Reshaping a minibinder against a phospholipase D-like protein

The surface this binder covers, on a phospholipase D-like domain-containing protein from Clostridia, is made of a helix, a bit of strand and several loops, including the C-terminal tail. It mixes hydrophobic side chains with charged and polar ones. The binder has 73 residues and three helices. All structures here are predicted, and every effect on binding is computed from them rather than measured.

Target sequence: MERAIFYIDHVEELKEYIEKLLRKEAVSEVLISGTFDNEVYQEIIERTLITDNIKKSKIIIPMVGRNGIVSRNYINKICSAGGHMKINSKYRSNIVVIGNYALILSFSSKHYHNGTIKVNFEYCVVTNDEEVVKKITNKFNDIWNYSLPLVEN

Starting binder: MEYNFTKETIEEIIEEVKEYFNSQGKNPDPMIDIVQNAEDAEEIIFVHELYAENQKTEPAKELYEKVVAILQQ

In silico complex, binder last:
């Protein structure tokens, strides 16, 4: 397997790369953690759905999302497609694992005078380093096992 | 509607959560943690409503209703 480490700082490049990974023949699992209240996570969920990978996904979200309420529409969409979702009040990492690749996402917050807060994508680091991916996956699964399930059986 | 979001109502909710999860043979700690870290009553209500909608059982619906009643005292 060719070793890879990438730095992605444009949303369109990230979208293309995520879809490339999701369309590989041997995608065994998709792990998603972070908040749905931004364009990037909405695109990650949509591309997971259109590539028929939502049933292989585990999704951990913060309690109600930072600075907002997790959209009931997104929750219903994931649940209807057979996705697995849990809530955890303490786990706030912005991590996506697709097969043997881990994506570490960075966002910034901008506060406006009218009181609104906008969360913007900054960059993503992608790695297929086996030890790094394994550590991230193990941490995710530890948190998953202690998270509140929303979708069962 | 104004909710009674106090240390006392939070403790009452935690006891109801323990009773529910123990009766189901499940770990109450994830929901207790959510209740303890909630910023307002609306977050607690939302999570319990969402949980009940996904469990689709009478006991889960009853927990949601008790939580709302405690916060509306």

In the starting model, the binder's F21, P30, M31, I34 and Y51 gather around target L148, and I34 also reaches target M63 and I87. The binder's third helix lies along the target helix, with L50 against target I75, and E49 and E53 paired with target R72. Every swap below is in the binder.

The first trial swaps Y to R at position 51, and the binder is predicted to hold the target more tightly. The tyrosine only leans on target L148. Arginine keeps that contact, adds L150, hydrogen-bonds to the backbone of P149 and forms a salt bridge with E152. Its long stem and charged tip seem well matched to a tail that is both greasy and acidic. Binder Q55 also engages the tail, and this becomes the best design so far.

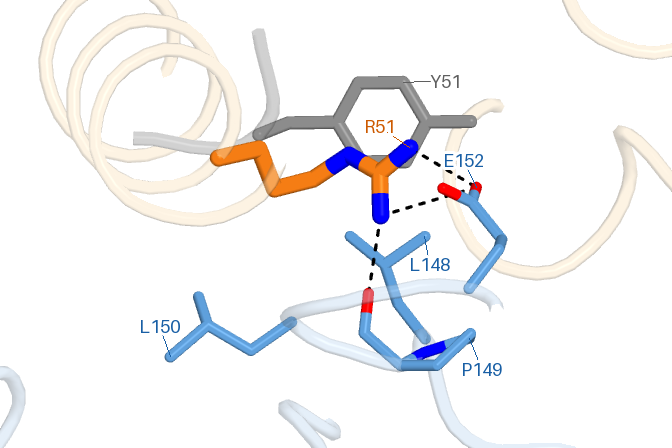
Y to R at position 51 beside target L148, P149, L150 and E152, with the old side chain gray, the new one orange and target residues blue. Dashes in these pictures mark polar contacts in a single prediction; the discussion ignores those that don't recur across predictions.

The second trial combines M to N at position 31 with R to Y at position 51, which strongly disfavors binding in the prediction. The variant finds no reliable placement, so its contacts cannot be read. Both original residues touch target L148, and losing a hydrophobic methionine or the arginine's polar bonds could each be costly. We keep neither swap.

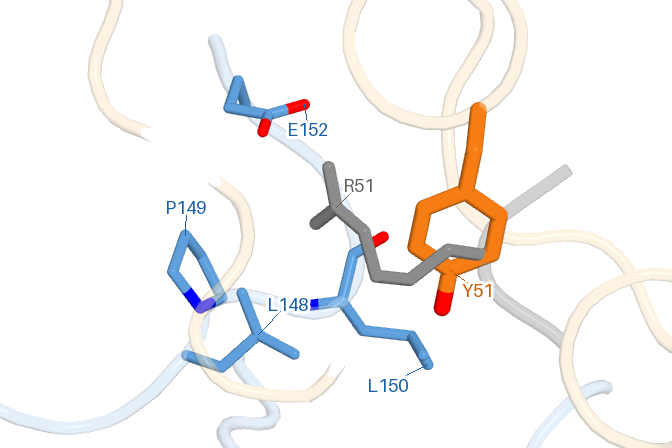
R to Y at position 51, laid onto the earlier design's pose, near target L148, P149, L150 and E152.

The third trial makes N to D at position 37 and Q to N at position 55, and the variant is expected to gain affinity. Binder N37 only grazes target S89 and K90, whereas aspartate hydrogen-bonds to the serine and pairs with the lysine's positive charge. The shorter amide at 55 keeps its bond to the backbone of target E152 and adds one to that of L150. Binder D33 also gains a hydrogen bond to target Y146. Either swap could be responsible, and both are carried forward.

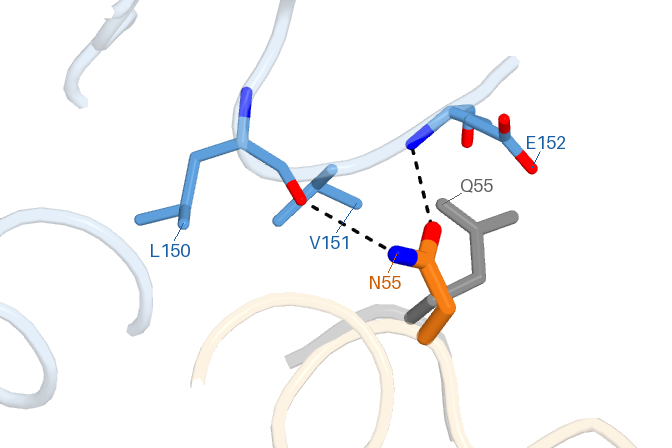
Q to N at position 55, with target L150, V151 and E152.

The fourth trial puts in Y to W at position 20 and D to W at position 37, and the modelled binding is looser. The tyrosine's hydrogen bond to target E152 goes, and its replacement hardly reaches that residue. Tryptophan at 37 rests against target K90 but gives up the salt bridge and the bond to S89. Bulk is apparently a poor trade for these polar links, and we drop the pair.

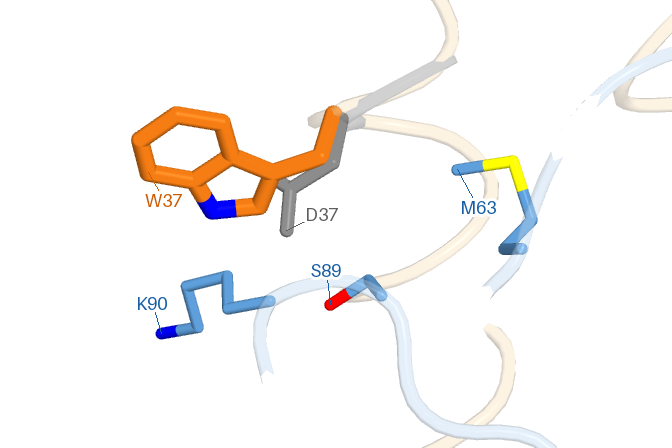
D to W at position 37 among target M63, S89 and K90.

The fifth trial, D to W at position 33, disfavors predicted binding. The aspartate accepts a hydrogen bond from target Y146, while tryptophan simply lies against target K90. A small acid probably suits this spot better, between a hydroxyl and a lysine, so D33 stays.

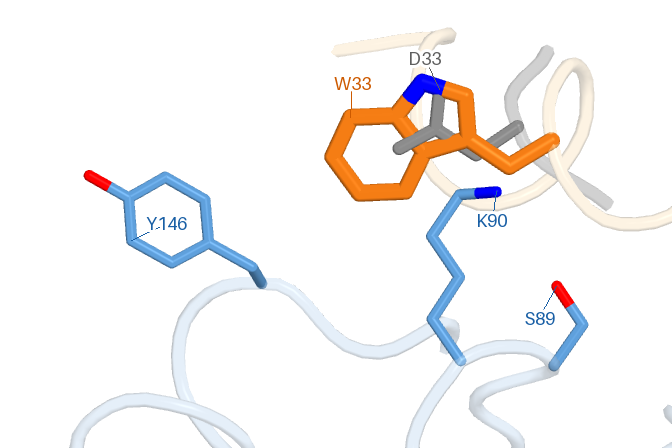
D to W at position 33, with target S89, K90 and Y146.

In the sixth trial, the variant with D to S at position 29 is expected to keep about the same affinity. Both side chains touch target Y146, which suggests that this contact needs no charge. The best design so far is unchanged.

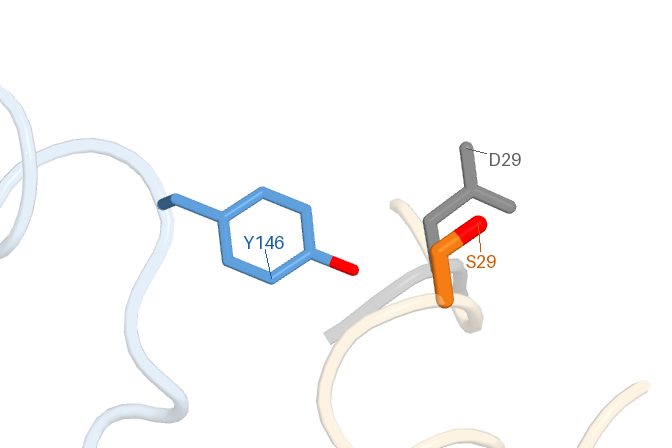
D to S at position 29 next to target Y146.

The seventh trial swaps I to Y at position 34, and the binder is predicted to bind far more loosely. Isoleucine sits among target M63, I87 and L148. Tyrosine finds a hydrogen bond to the backbone of target V64, but of the original partners it keeps only I87. The long, flat ring presumably cannot nestle into this hydrophobic patch, and we keep I34.

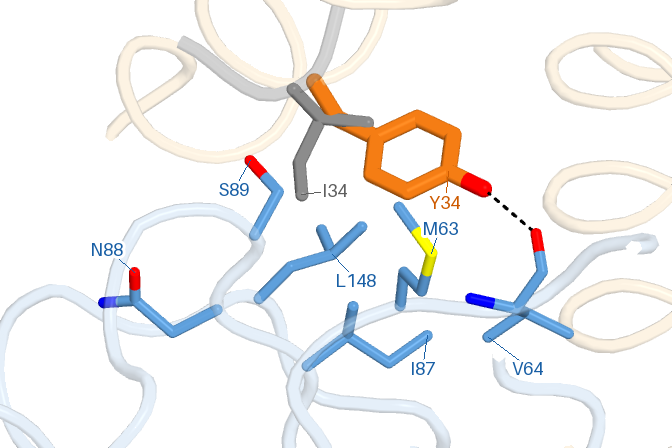
I to Y at position 34, surrounded by target M63, V64, I87 and L148.

The eighth trial brings together P to F at position 30, F to W at position 46 and R to V at position 51, and the computed effect is strongly unfavorable. The prediction cannot settle on a complex. Beforehand, the proline fits against target Y146, S147 and L148, and the phenylalanine against G65 and I69. Larger rings may crowd those sites, and valine cannot make the arginine's polar bonds. The blame cannot be divided, and all three are discarded.

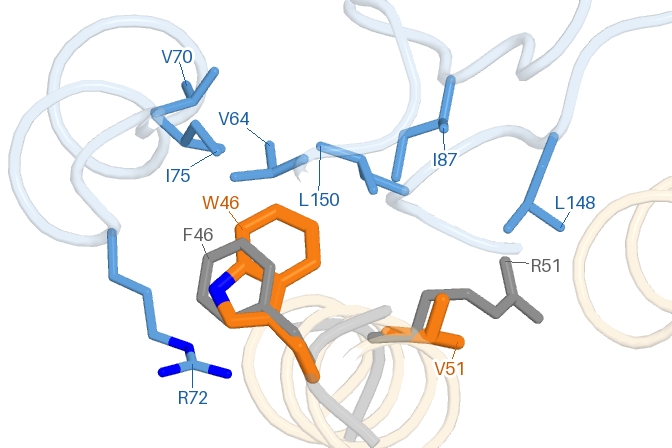
F to W at position 46 and R to V at position 51, with target V64, R72, I75, L148 and L150.

The ninth trial makes R to Y at position 51 on its own, and the variant is expected to lose a great deal of affinity. Tyrosine retains only target L148, giving up L150, the backbone bond to P149 and the salt bridge with E152. Binder Y20 lets go of target E152 too. This mirrors the first trial and suggests that the arginine organizes the grip on the tail, so it stays.

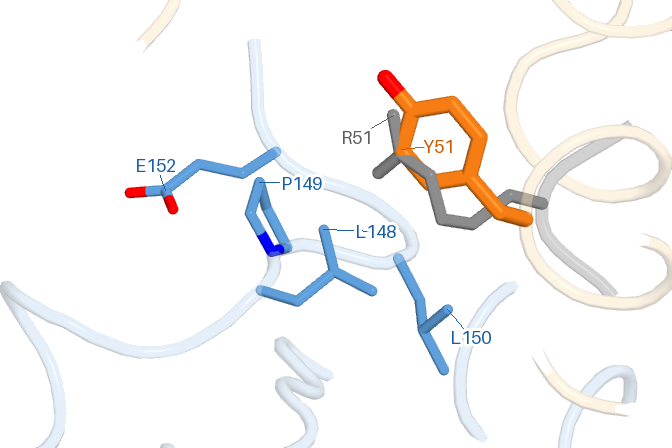
R to Y at position 51 against target L148, P149, L150 and E152.

The tenth trial swaps I to V at position 34, A to P at position 38 and E to Y at position 49, and predicted binding is much weaker. No trustworthy pose emerges. Valine might underfill the hydrophobic patch, proline could distort the binder loop that touches target M63, and tyrosine cannot replace the salt bridge to target R72. These remain guesses, and none of the swaps is kept.

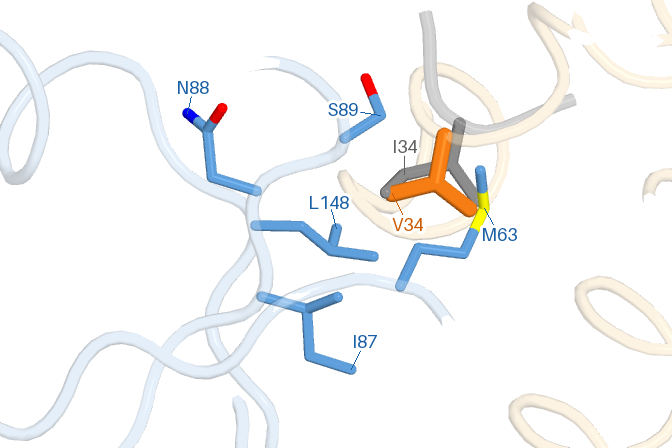
I to V at position 34, laid onto the earlier design's pose, near target M63, I87 and L148.

The eleventh trial pairs F to P at position 21 with E to F at position 43, which heavily disfavors binding in the model. The binder's position on the target is left uncertain. Proline removes a ring that touches target L148 and may break the binder's first helix, while phenylalanine could be too bulky beside target M63 and V64. We set both aside.

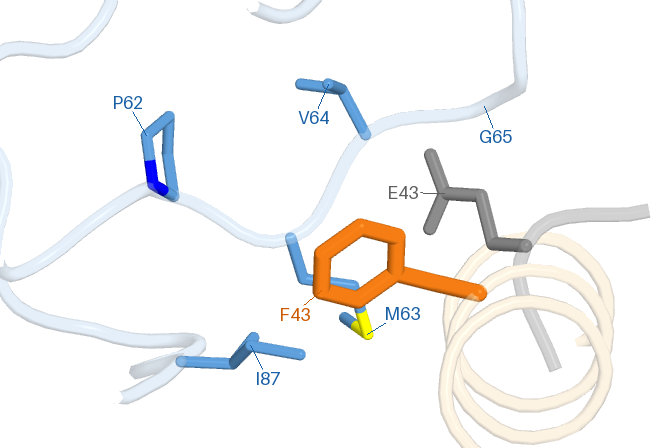
E to F at position 43, laid onto the earlier design's pose, by target M63, V64 and G65.

The twelfth trial makes E to K at position 19, E to Q at position 43 and N to R at position 54, and the variant is expected to gain affinity. Position 19 has no lasting contact either way, and Q43 keeps target M63 while losing V64. Binder N54 only skims the target, but arginine is long enough to hydrogen-bond to N76 and lie against C79. That is the most visible gain, though this trial cannot isolate it. Binder Y20 loses target E152, and all three swaps go forward.

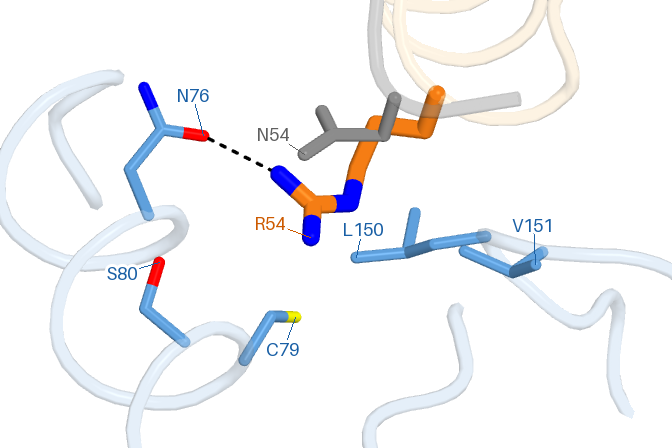
N to R at position 54, with target N76, C79, L150 and V151.

The thirteenth trial swaps E to A at position 15, K to R at position 18 and N to D at position 27, and the predicted hold is looser. Positions 15 and 18 stay clear of the target, and position 27 loses only a glancing touch on target Y146. Binder D37 also sits less closely against target K90. Such small changes do not really explain the result, and the swaps are dropped.

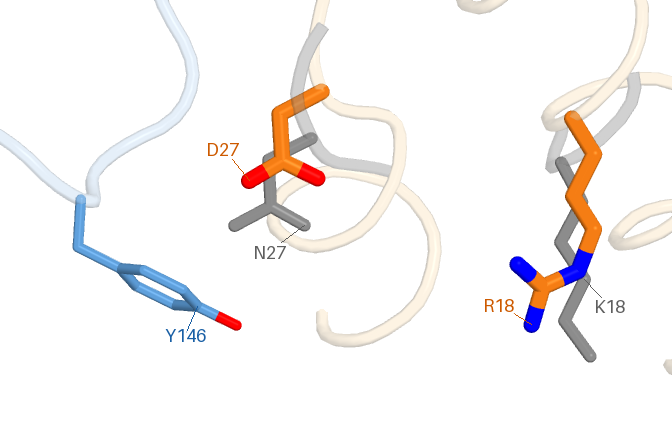
N to D at position 27 and K to R at position 18, with target Y146.

The fourteenth trial, F to L at position 5, is about neutral for computed binding. Neither side chain makes persistent contact with the target from this binder loop, and we leave F5 in place.

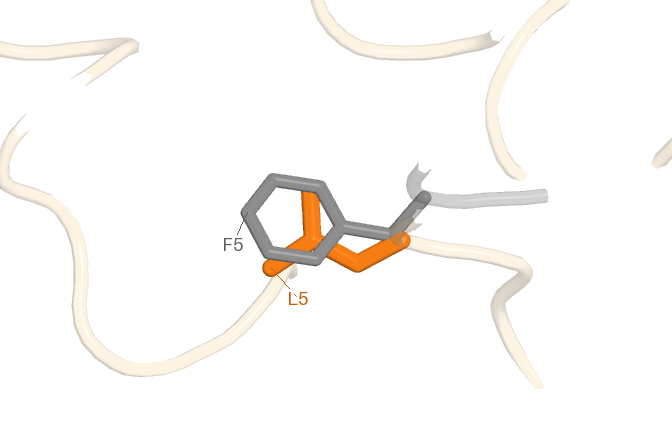
F to L at position 5, with no target residue close enough to draw.

In the fifteenth trial, the variant with F to A at position 46 is expected to gain affinity. The ring leans on target R72, whereas alanine touches V64. Elsewhere, binder E53 gains a hydrogen bond to target N76 and binder Y20 recovers its bond to E152, although binder L50 loses target L150. Removing bulk may let the third helix seat more comfortably, and the alanine is carried forward.

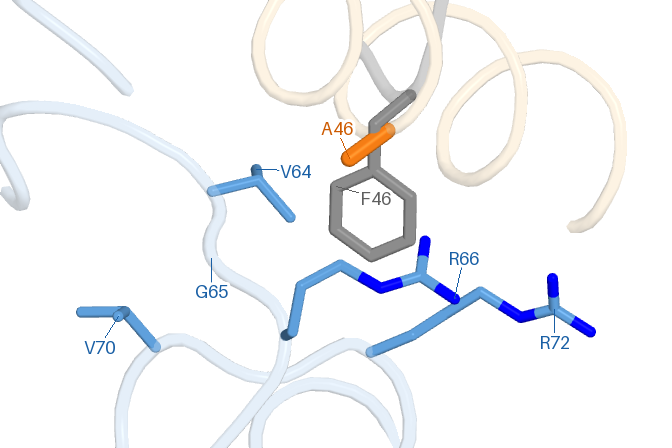
F to A at position 46, near target V64, G65 and R72.

The sixteenth trial swaps V to I at position 47, L to M at position 50 and E to I at position 53, and the binder is predicted to bind much more loosely. There is no dependable complex to inspect. The first two swaps reshape side chains that meet target V64, R72 and I75, and the third removes the acid that bonds to target R72 and N76. Any of them could matter, and we keep none.

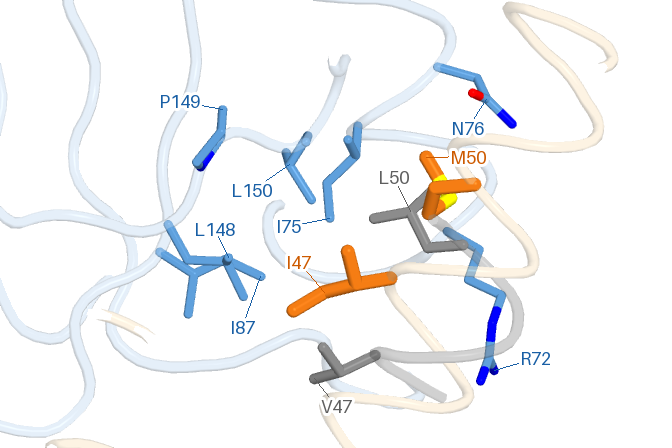
L to M at position 50 and V to I at position 47, with target R72, I75, I87 and L150.

The seventeenth trial, R to N at position 54, strongly disfavors predicted binding. The arginine bonds to target N76 and touches C79 and L150, and without it the model no longer places the binder with confidence. Earlier designs do dock with asparagine here, so the arginine's reach may matter more now that positions 19, 43 and 46 have changed. R54 stays.

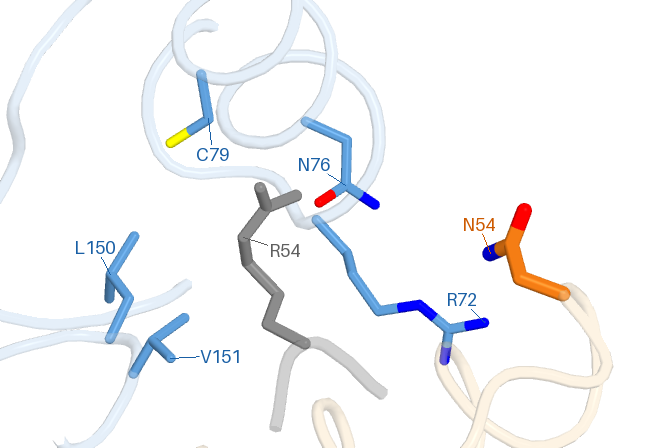
R to N at position 54, laid onto the earlier design's pose, beside target N76, C79 and L150.

The best design overall comes from the fifteenth trial. It carries K19, D37, Q43, A46, R51, R54 and N55, has a confidently modelled interface and is predicted to bind far better than the starting binder.

Final binder: MEYNFTKETIEEIIEEVKKYFNSQGKNPDPMIDIVQDAEDAEQIIAVHELRAERNKTEPAKELYEKVVAILQQ

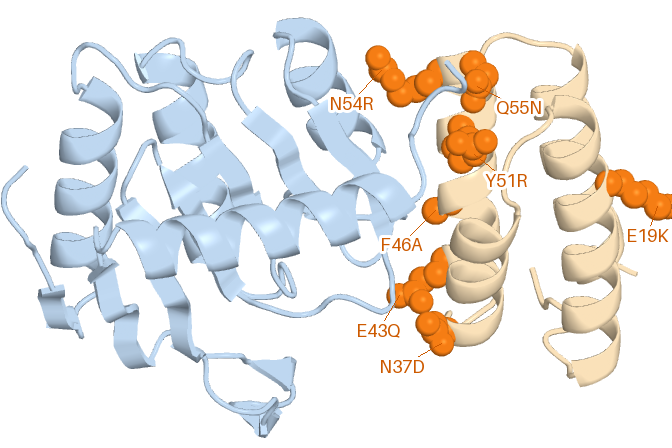
The whole final complex, with the target pale blue, the binder pale orange and side chains that differ from the start as orange spheres.

For this target, the predictions favor a hydrophobic center ringed by well-placed polar groups. Binder F21, P30, M31 and I34 surround target L148, with the branched aliphatic side chain at 34 also meeting M63 and I87, while binder V47 and L50 cover target V64 and I75. The clearest preferences are arginine at 51 for the target's tail, arginine at 54 for target N76 and C79, a small side chain at 46, and aspartate at 33 for target Y146. Less directly supported, because they are only tested alongside other swaps, are acids at 37 for target K90 and at 49 and 53 for target R72, and hydrogen-bonding side chains at 20 and 55 for the tail. Positions 5 and 29 tolerate the modest changes tried. What the predictions disfavor is a large aromatic at 33, 34, 46 or 51, or a shorter side chain in place of either arginine.